# Reshaping a minibinder against an Arabidopsis rhodanese-like protein

A loop tyrosine stood out among the mostly aliphatic and polar residues of this binding site, which spanned helix, strand and loop. The target was chloroplastic rhodanese-like domain-containing protein 15 from Arabidopsis thaliana, and the binder was a helical minibinder of 73 residues. All structures and binding outcomes here were computed, and none was measured.

Target sequence: AVKIPTSVPVRVARELAQAGYRYLDVRTPDEFSIGHPTRAINVPYMYRVGSGMVKNPSFLRQVSSHFRKHDEIIIGCESGQMSFMASTDLLTAGFTAITDIAGGYVAWTENELPVEE

Starting binder sequence: MSFEELVELLEIVEESVKNLRNLIERVERKKRESGNSEKHERILEALREHLAAKEARFRRVKARVEREERERQ

Computed backbone of the complex, before any changes:
Amino acid sequence: AVKIPTSVPVRVARELAQAGYRYLDVRTPDEFSIGHPTRAINVPYMYRVGSGMVKNPSFLRQVSSHFRKHDEIIIGCESGQMSFMASTDLLTAGFTAITDIAGGYVAWTENELPVEE
Amino acid sequence: MSFEELVELLEIVEESVKNLRNLIERVERKKRESGNSEKHERILEALREHLAAKEARFRRVKARVEREERERQ
Repeated sequence: AVKIPTSVPVRVARELAQAGYRYLDVRTPDEFSIGHPTRAINVPYMYRVGSGMVKNPSFLRQVSSHFRKHDEIIIGCESGQMSFMASTDLLTAGFTAITDIAGGYVAWTENELPVEE
Repeated sequence: MSFEELVELLEIVEESVKNLRNLIERVERKKRESGNSEKHERILEALREHLAAKEARFRRVKARVEREERERQ
């Protein structure tokens, strides 16, 4: 069976964060510095290098330094693709309670595929 | 969309529904532990609305898979 994160609309994710659920912001450091939820922890999934993006080789180690495997974690990234990729890596590594903000592969698949003929 | 892609979509949507039900259960537990706060009830209302939408999509995709399956026999 395919492991995918729990996906919720951004308004729900913000309510969860305000109720004390921990927020992992996987955006680049520049994006984080412009603005982020209160008490969010930034562990970038990708870094900008020249004209491209390079995966953070320390992503799992850095996330593990802030979170235990069973912690409830809200993944914050407005790019659905990056949010989905980061969430999938964490699920593969044994994190059990990943909630991402709607978008990315799951949302794209659910919204782009026809359901009527 | 190929039939294989449609079946994969069904599996993804089914897992999405399961995951959301599990999250709702965890939030319900948190609400009870916190004295039934208004914040948690508001979150649960939004989650249940989201779940209903995902369940409806699951039913539609499932029906399409079953129809396509019959047409291929």

In the starting model, binder helix 1 ran past target Ile4 and Thr6 toward Glu72, while helix 2 lay against target Pro9, Val12, Glu15 and Leu16. Each mutant was made from the best design so far, the incumbent, and compared with it. Mutations always refer to the binder.

## 1. H50Y/A53E

On binder helix 2, His50 rested on target Pro9 and hydrogen-bonded to the backbone of target Ser7, while Ala53 had no lasting contact. With both replaced, computed binding went up, and this mutant became the incumbent.

The binder shifted, and Tyr50 kept the proline contact without the hydrogen bond. Glu53 took over from binder Glu49 in a salt bridge to target Arg11. Either the larger ring or the relocated charge pair may have helped.

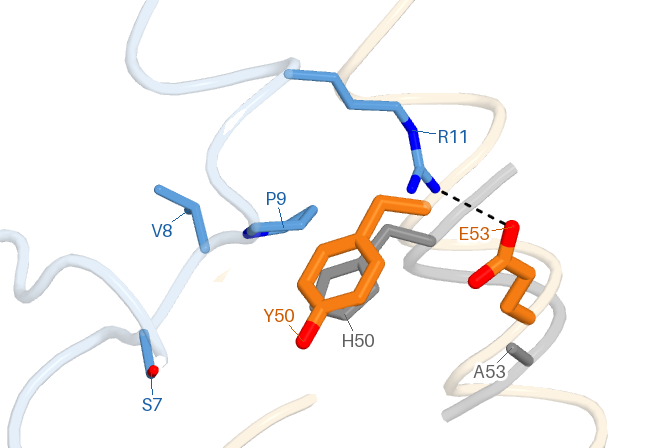
H50Y/A53E is shown with old side chains in gray, new ones in orange, and target Ser7, Val8, Pro9 and Arg11 in blue. These views use one predicted model apiece and draw its polar contacts as dashes; only those that persist from model to model count as bonds in the text.

## 2. R42K

Binder Arg42, on helix 2, formed a salt bridge with target Glu15. Lysine left computed binding about level and was not kept. It preserved the bridge and also leaned against the glutamate, suggesting that either positive side chain could serve.

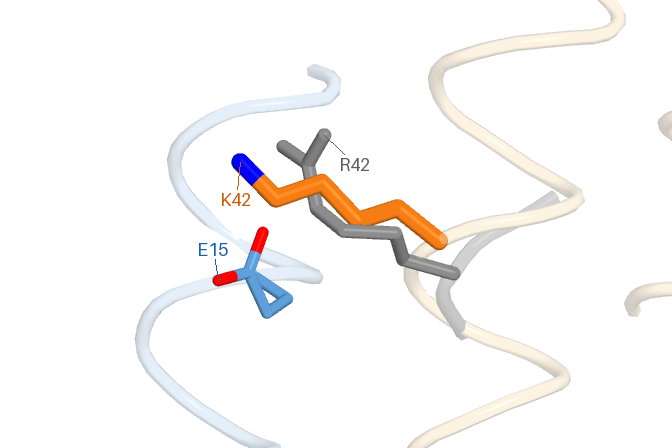
R42K is shown beside target Glu15.

## 3. R26K/I43A

On binder helix 1, Arg26 formed a salt bridge with target Glu72 and touched Ala97. Binder Ile43, on helix 2, lay against target Glu15, Leu16 and Tyr21. The pair of mutations was expected to leave affinity essentially unchanged, so the incumbent stayed.

Lys26 turned to the backbone of target Thr96, and binder Lys30 paired with Glu72 instead. Ala43 reached only target Glu15. This result could have concealed opposing effects of the two mutations.

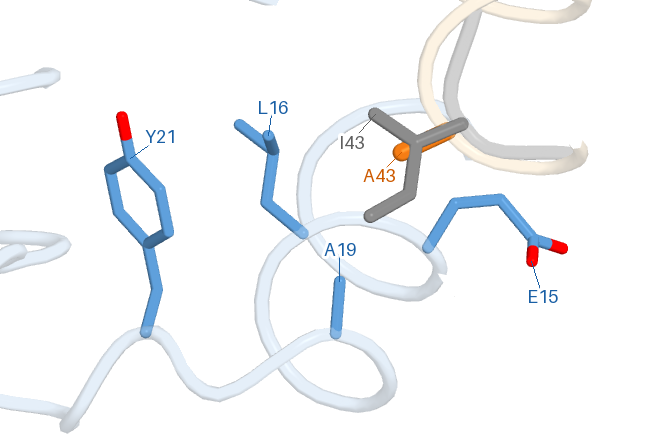
I43A is shown with target Glu15, Leu16, Ala19 and Tyr21.

## 4. E15I

The binder's own Glu15, on helix 1, contacted target Ile4. Computed binding hardly moved with isoleucine, which was set aside. The Ile4 contact persisted, and binder Met1 and Leu9 gained contacts with target Leu113. A hydrophobic partner for Ile4 apparently offered no advantage over glutamate.

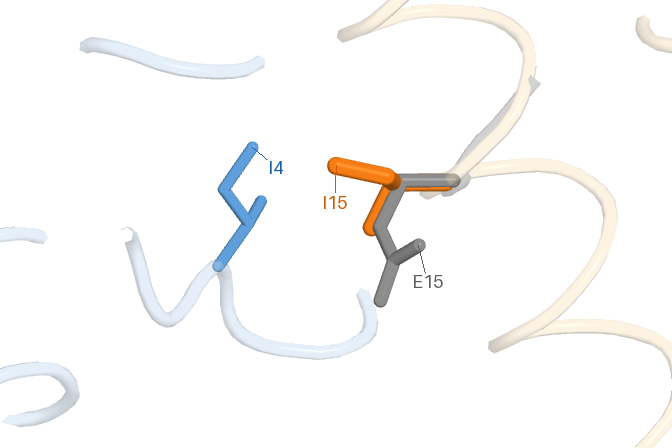
E15I is shown near target Ile4, with the old binder laid onto the new pose.

## 5. K39W/R42K

On helix 2, binder Lys39 touched target Ala19, and binder Arg42 paired with target Glu15. This mutant was expected to reduce affinity and was dropped.

Trp39 spread across target Glu15, Gln18 and Ala19, and Lys42 kept its salt bridge. However, binder Ile43 lost target Tyr21, and binder Glu53 lost target Arg11. Since R42K alone had been neutral, the tryptophan was the likelier cause, perhaps through its bulk or the loss of positive charge.

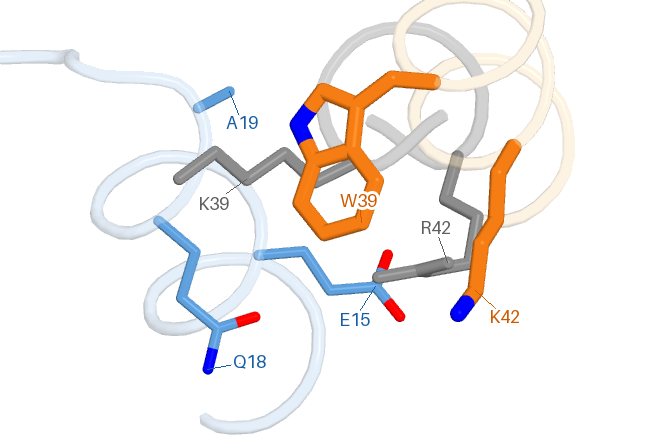
K39W/R42K is shown against target Glu15, Gln18 and Ala19.

## 6. I43N

Binder Ile43, which touched target Glu15, Leu16 and Tyr21, was exchanged for a polar residue of similar size. Computed binding went down sharply, and the incumbent stood.

Asn43 still met target Glu15 and Leu16 but not Tyr21, and binder Lys39 lost target Ala19. An amide pressed against a largely nonpolar patch probably gave up water without gaining hydrogen bonds in return.

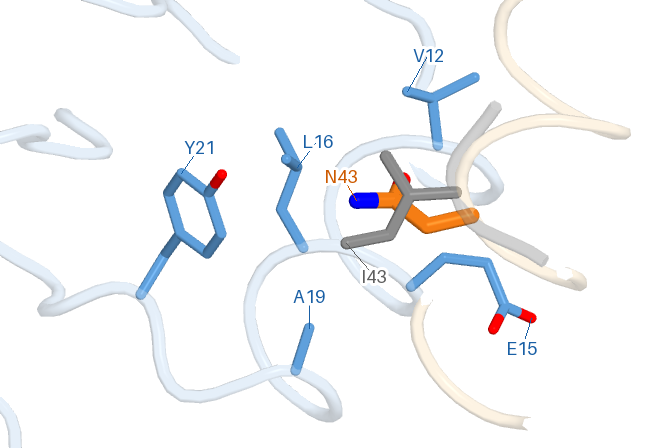
I43N is shown among target Val12, Glu15, Leu16, Ala19 and Tyr21.

## 7. R26K

Binder Arg26, in contact with target Glu72 and Ala97, was now changed alone. The mutation was expected to reduce affinity greatly and was not adopted.

Lys26 kept the salt bridge to Glu72 but lost Ala97, and the binder shifted. Binder Met1 reached target Val115 and Glu116, while helix 2 lost contacts with target Leu16, Ala19 and Tyr21. Charge alone seemed insufficient here, and arginine's longer reach and broader tip may have helped seat the binder.

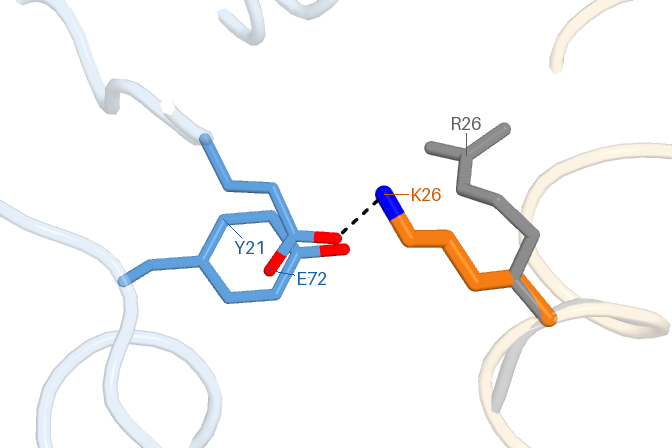
R26K is shown with target Tyr21 and Glu72, with the old binder laid onto the new pose.

## 8. K54L

Binder Lys54, on helix 2, had paired with target Glu110 in the starting design but had no stable partner in the incumbent. With leucine, computed binding went up slightly, and K54L was carried forward.

Leu54 made no persistent contact either, so the contacts did not explain the gain. Leucine's tendency to form helices was one possible contributor.

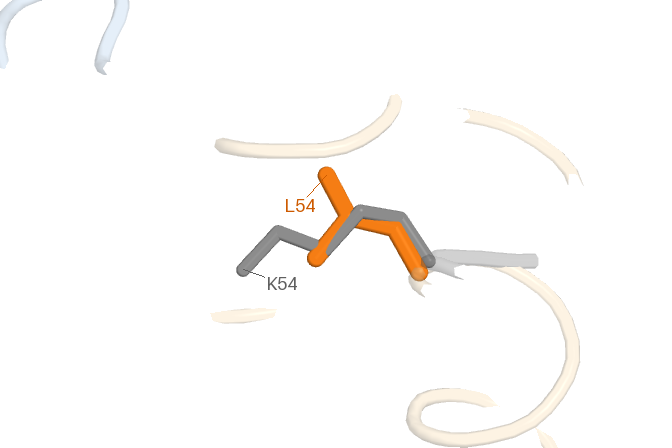
K54L is shown with no target residue close enough to be drawn.

## 9. E45D

Binder Glu45 sat on helix 2 without regularly touching the target. Shortening it to aspartate made no appreciable difference to computed binding, so glutamate stayed. Asp45 also lacked a partner, which probably explained the tolerance, although binder Leu23 lost its contact with target Thr6.

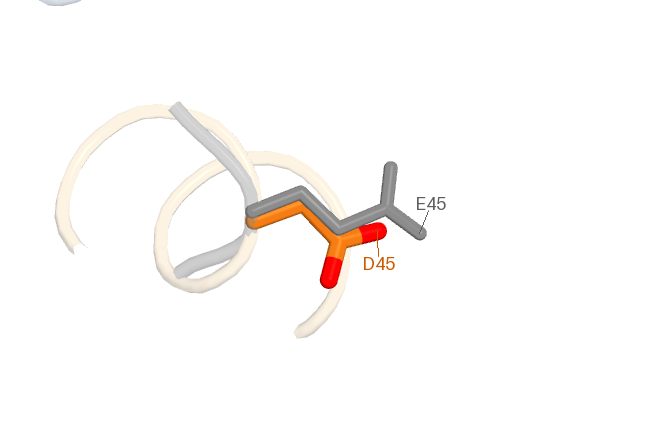
E45D is shown with no target residue within drawing range.

## 10. L20I/R26K

On helix 1, binder Leu20 only grazed target Val8, while binder Arg26 engaged target Glu72 and Ala97. Computed binding held roughly steady, and neither mutation was kept.

Ile20 brushed target Thr6, Ser7 and Val8. As in mutant 3, Lys26 hydrogen-bonded to the backbone of target Thr96 while binder Lys30 paired with Glu72. Ile20 or this rearrangement may have cushioned the loss of arginine, but the contacts did not settle the matter.

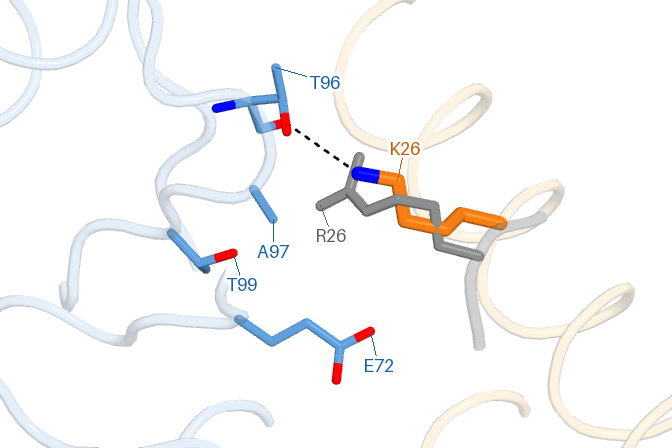
R26K is shown with target Glu72, Thr96, Ala97 and Thr99.

## 11. K39V

Binder Lys39, resting on target Ala19, was replaced by a short, branched residue. Computed binding went down, and lysine was retained.

Val39 still touched Ala19, but binder Ile43 lost target Tyr21 and binder Ala46 lost target Val12. Together with the tryptophan mutant, this suggested that a flexible, charged side chain suited the position better than a hydrophobic one.

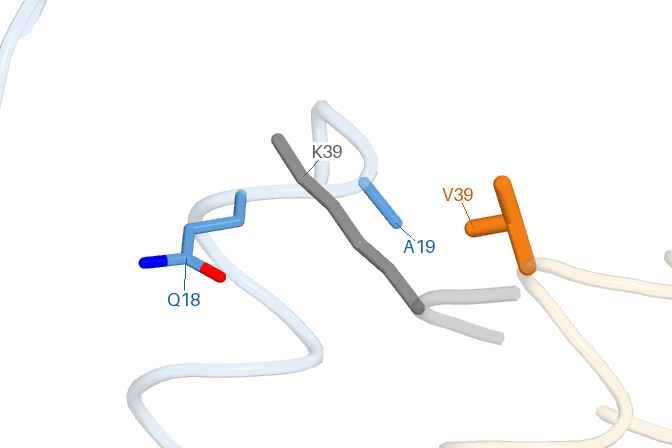
K39V is shown beside target Gln18 and Ala19.

## 12. I43A

Binder Ile43, against target Glu15, Leu16 and Tyr21, was trimmed to alanine, this time alone. The mutation was expected to enhance affinity slightly, and it joined the incumbent.

Ala43 kept target Glu15 and Leu16. Binder His40 now reached target Ala19, and binder Tyr50 added target Val8. A small nonpolar side chain may have let helix 2 settle against the target without the cost of burying asparagine's amide.

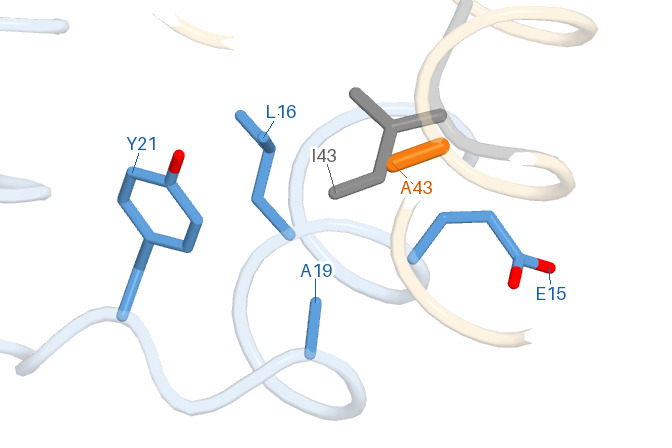
I43A is shown facing target Glu15, Leu16, Ala19 and Tyr21.

## 13. R26K

In the incumbent carrying Ala43, binder Arg26 still formed its salt bridge with target Glu72. When lysine replaced it, computed binding went down, so arginine remained.

Lys26 again chose the backbone of target Thr96, and binder Lys30 took Glu72, while binder Tyr50 lost target Val8. The substitute bridge seen in mutants 3 and 10 therefore seemed unable to guarantee full compensation.

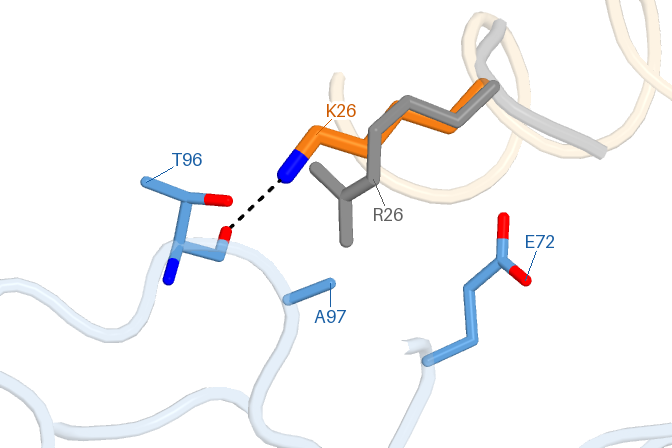
R26K is shown near target Glu72, Thr96 and Ala97.

## 14. E15I/R26I

Binder Glu15 touched target Ile4, and binder Arg26 paired with target Glu72. Turning both into isoleucine was expected to reduce affinity, and the mutant was discarded.

Each isoleucine touched the same partner as before, but the salt bridge vanished, the binder shifted, and its Ala43 lost target Leu16. Because E15I had been neutral in an earlier incumbent, the loss of arginine was the more plausible cause.

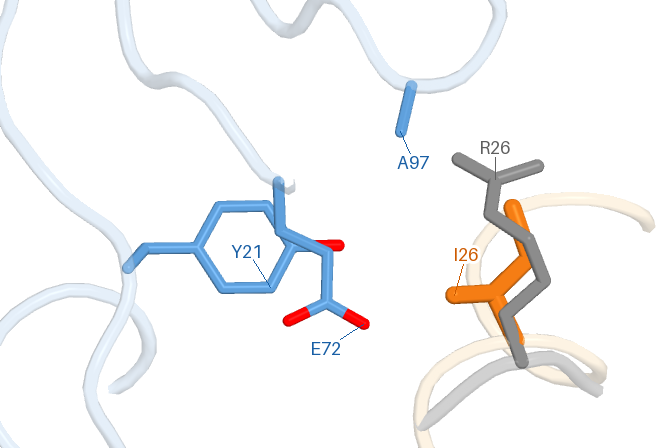
R26I is shown with target Tyr21, Glu72 and Ala97.

## 15. I12S

Binder Ile12, on helix 1, made only glancing contact with target Ile4. Serine left computed binding much as it was and was not carried forward. Ser12 had no consistent partner, implying that the original contact had contributed little.

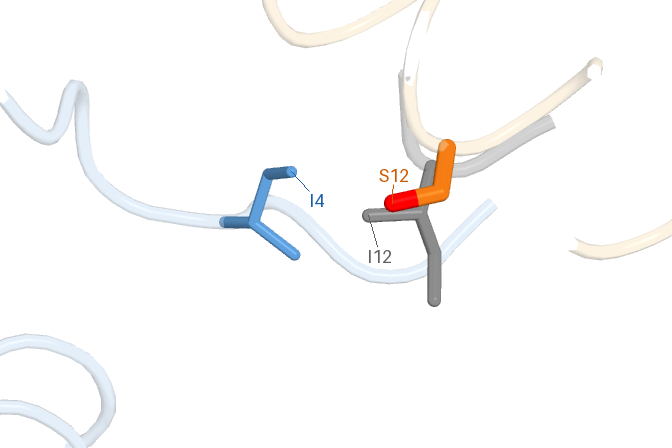
I12S is shown near target Ile4.

## 16. Y50N

Binder Tyr50 lay over target Val8 and Pro9. No clear change in affinity was expected from asparagine, and the incumbent held.

Asn50 kept Pro9, lost Val8 and hydrogen-bonded to target Glu110, while binder Leu9 and Arg57 reached target Tyr105. These contacts may have offset the missing ring, so an aromatic residue did not appear essential.

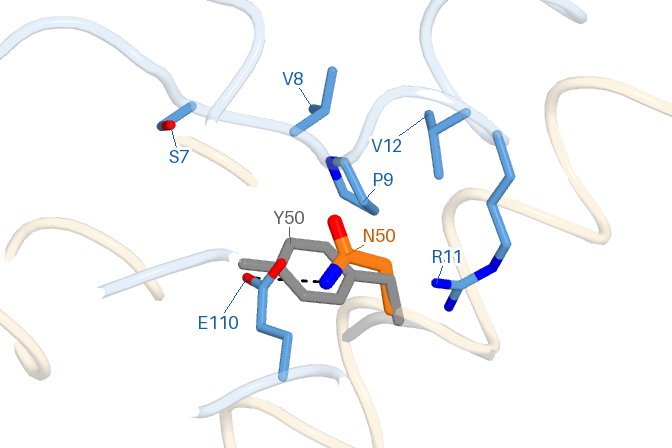
Y50N is shown with target Val8, Pro9, Glu110 and nearby residues, with the old binder laid onto the new pose.

## 17. A46V

Binder Ala46, on helix 2, sat against target Val12. Computed binding was about the same with valine, so alanine stayed. Val46 touched target Glu15 as well as Val12, suggesting room for a slightly larger side chain but little reward for filling it.

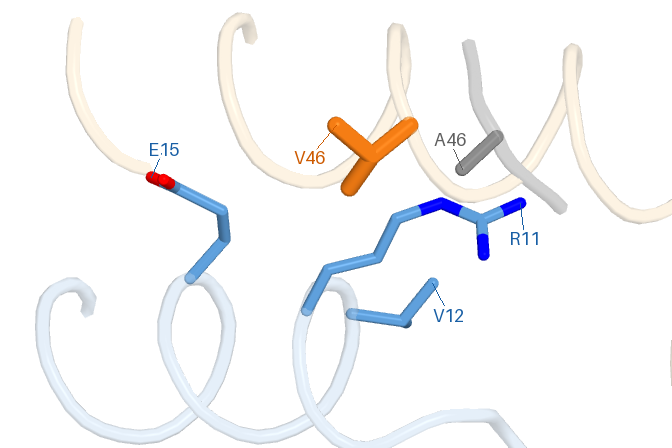
A46V is shown with target Arg11, Val12 and Glu15.

## The resulting design

The best design was mutant 12, carrying H50Y/A53E, K54L and I43A. Over these steps, computed binding went up greatly relative to the start, and the interface was predicted with confidence.

Final binder sequence: MSFEELVELLEIVEESVKNLRNLIERVERKKRESGNSEKHERALEALREYLAELEARFRRVKARVEREERERQ

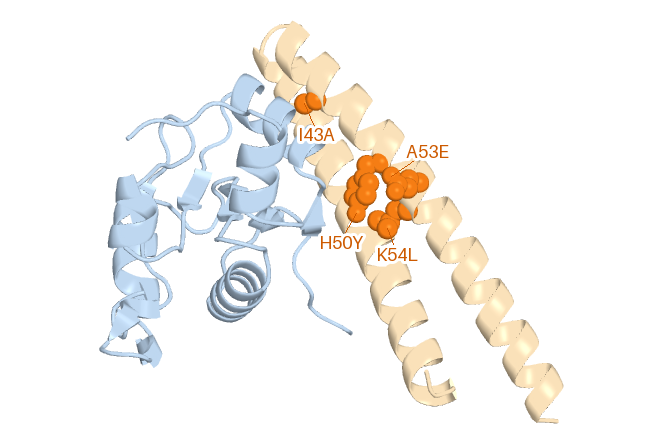
The whole final complex is shown with the target in pale blue, the binder in pale orange, and side chains that differ from the start as orange spheres.

## What this target wanted from a binder

The predictions favored a mostly nonpolar face on binder helix 2, with Ala43 against target Glu15 and Leu16, Ala46 and Leu47 on target Val12, and Tyr50 over target Val8 and Pro9. Alanine was slightly preferred to isoleucine at binder position 43, while 46 tolerated valine and 50 tolerated asparagine. Beside this face, they favored lysine at 39 and either arginine or lysine at 42, opposite target Glu15. Binder His40 touched target Ala19 and the loop tyrosine, Tyr21. Binder Glu53 and Leu54 were retained, though neither made a lasting contact in the final model.

On binder helix 1, the predictions favored arginine at 26, paired with target Glu72. Binder Asn19 hydrogen-bonded to the backbone of target Ile4 and, like binder Leu23, touched target Thr6, though neither was varied. Binder positions 12 and 15 tolerated the single mutations tried.

The changes to avoid, by these predictions, were asparagine at 43, valine or tryptophan at 39, and replacement of Arg26, where even lysine was at best neutral alongside another mutation.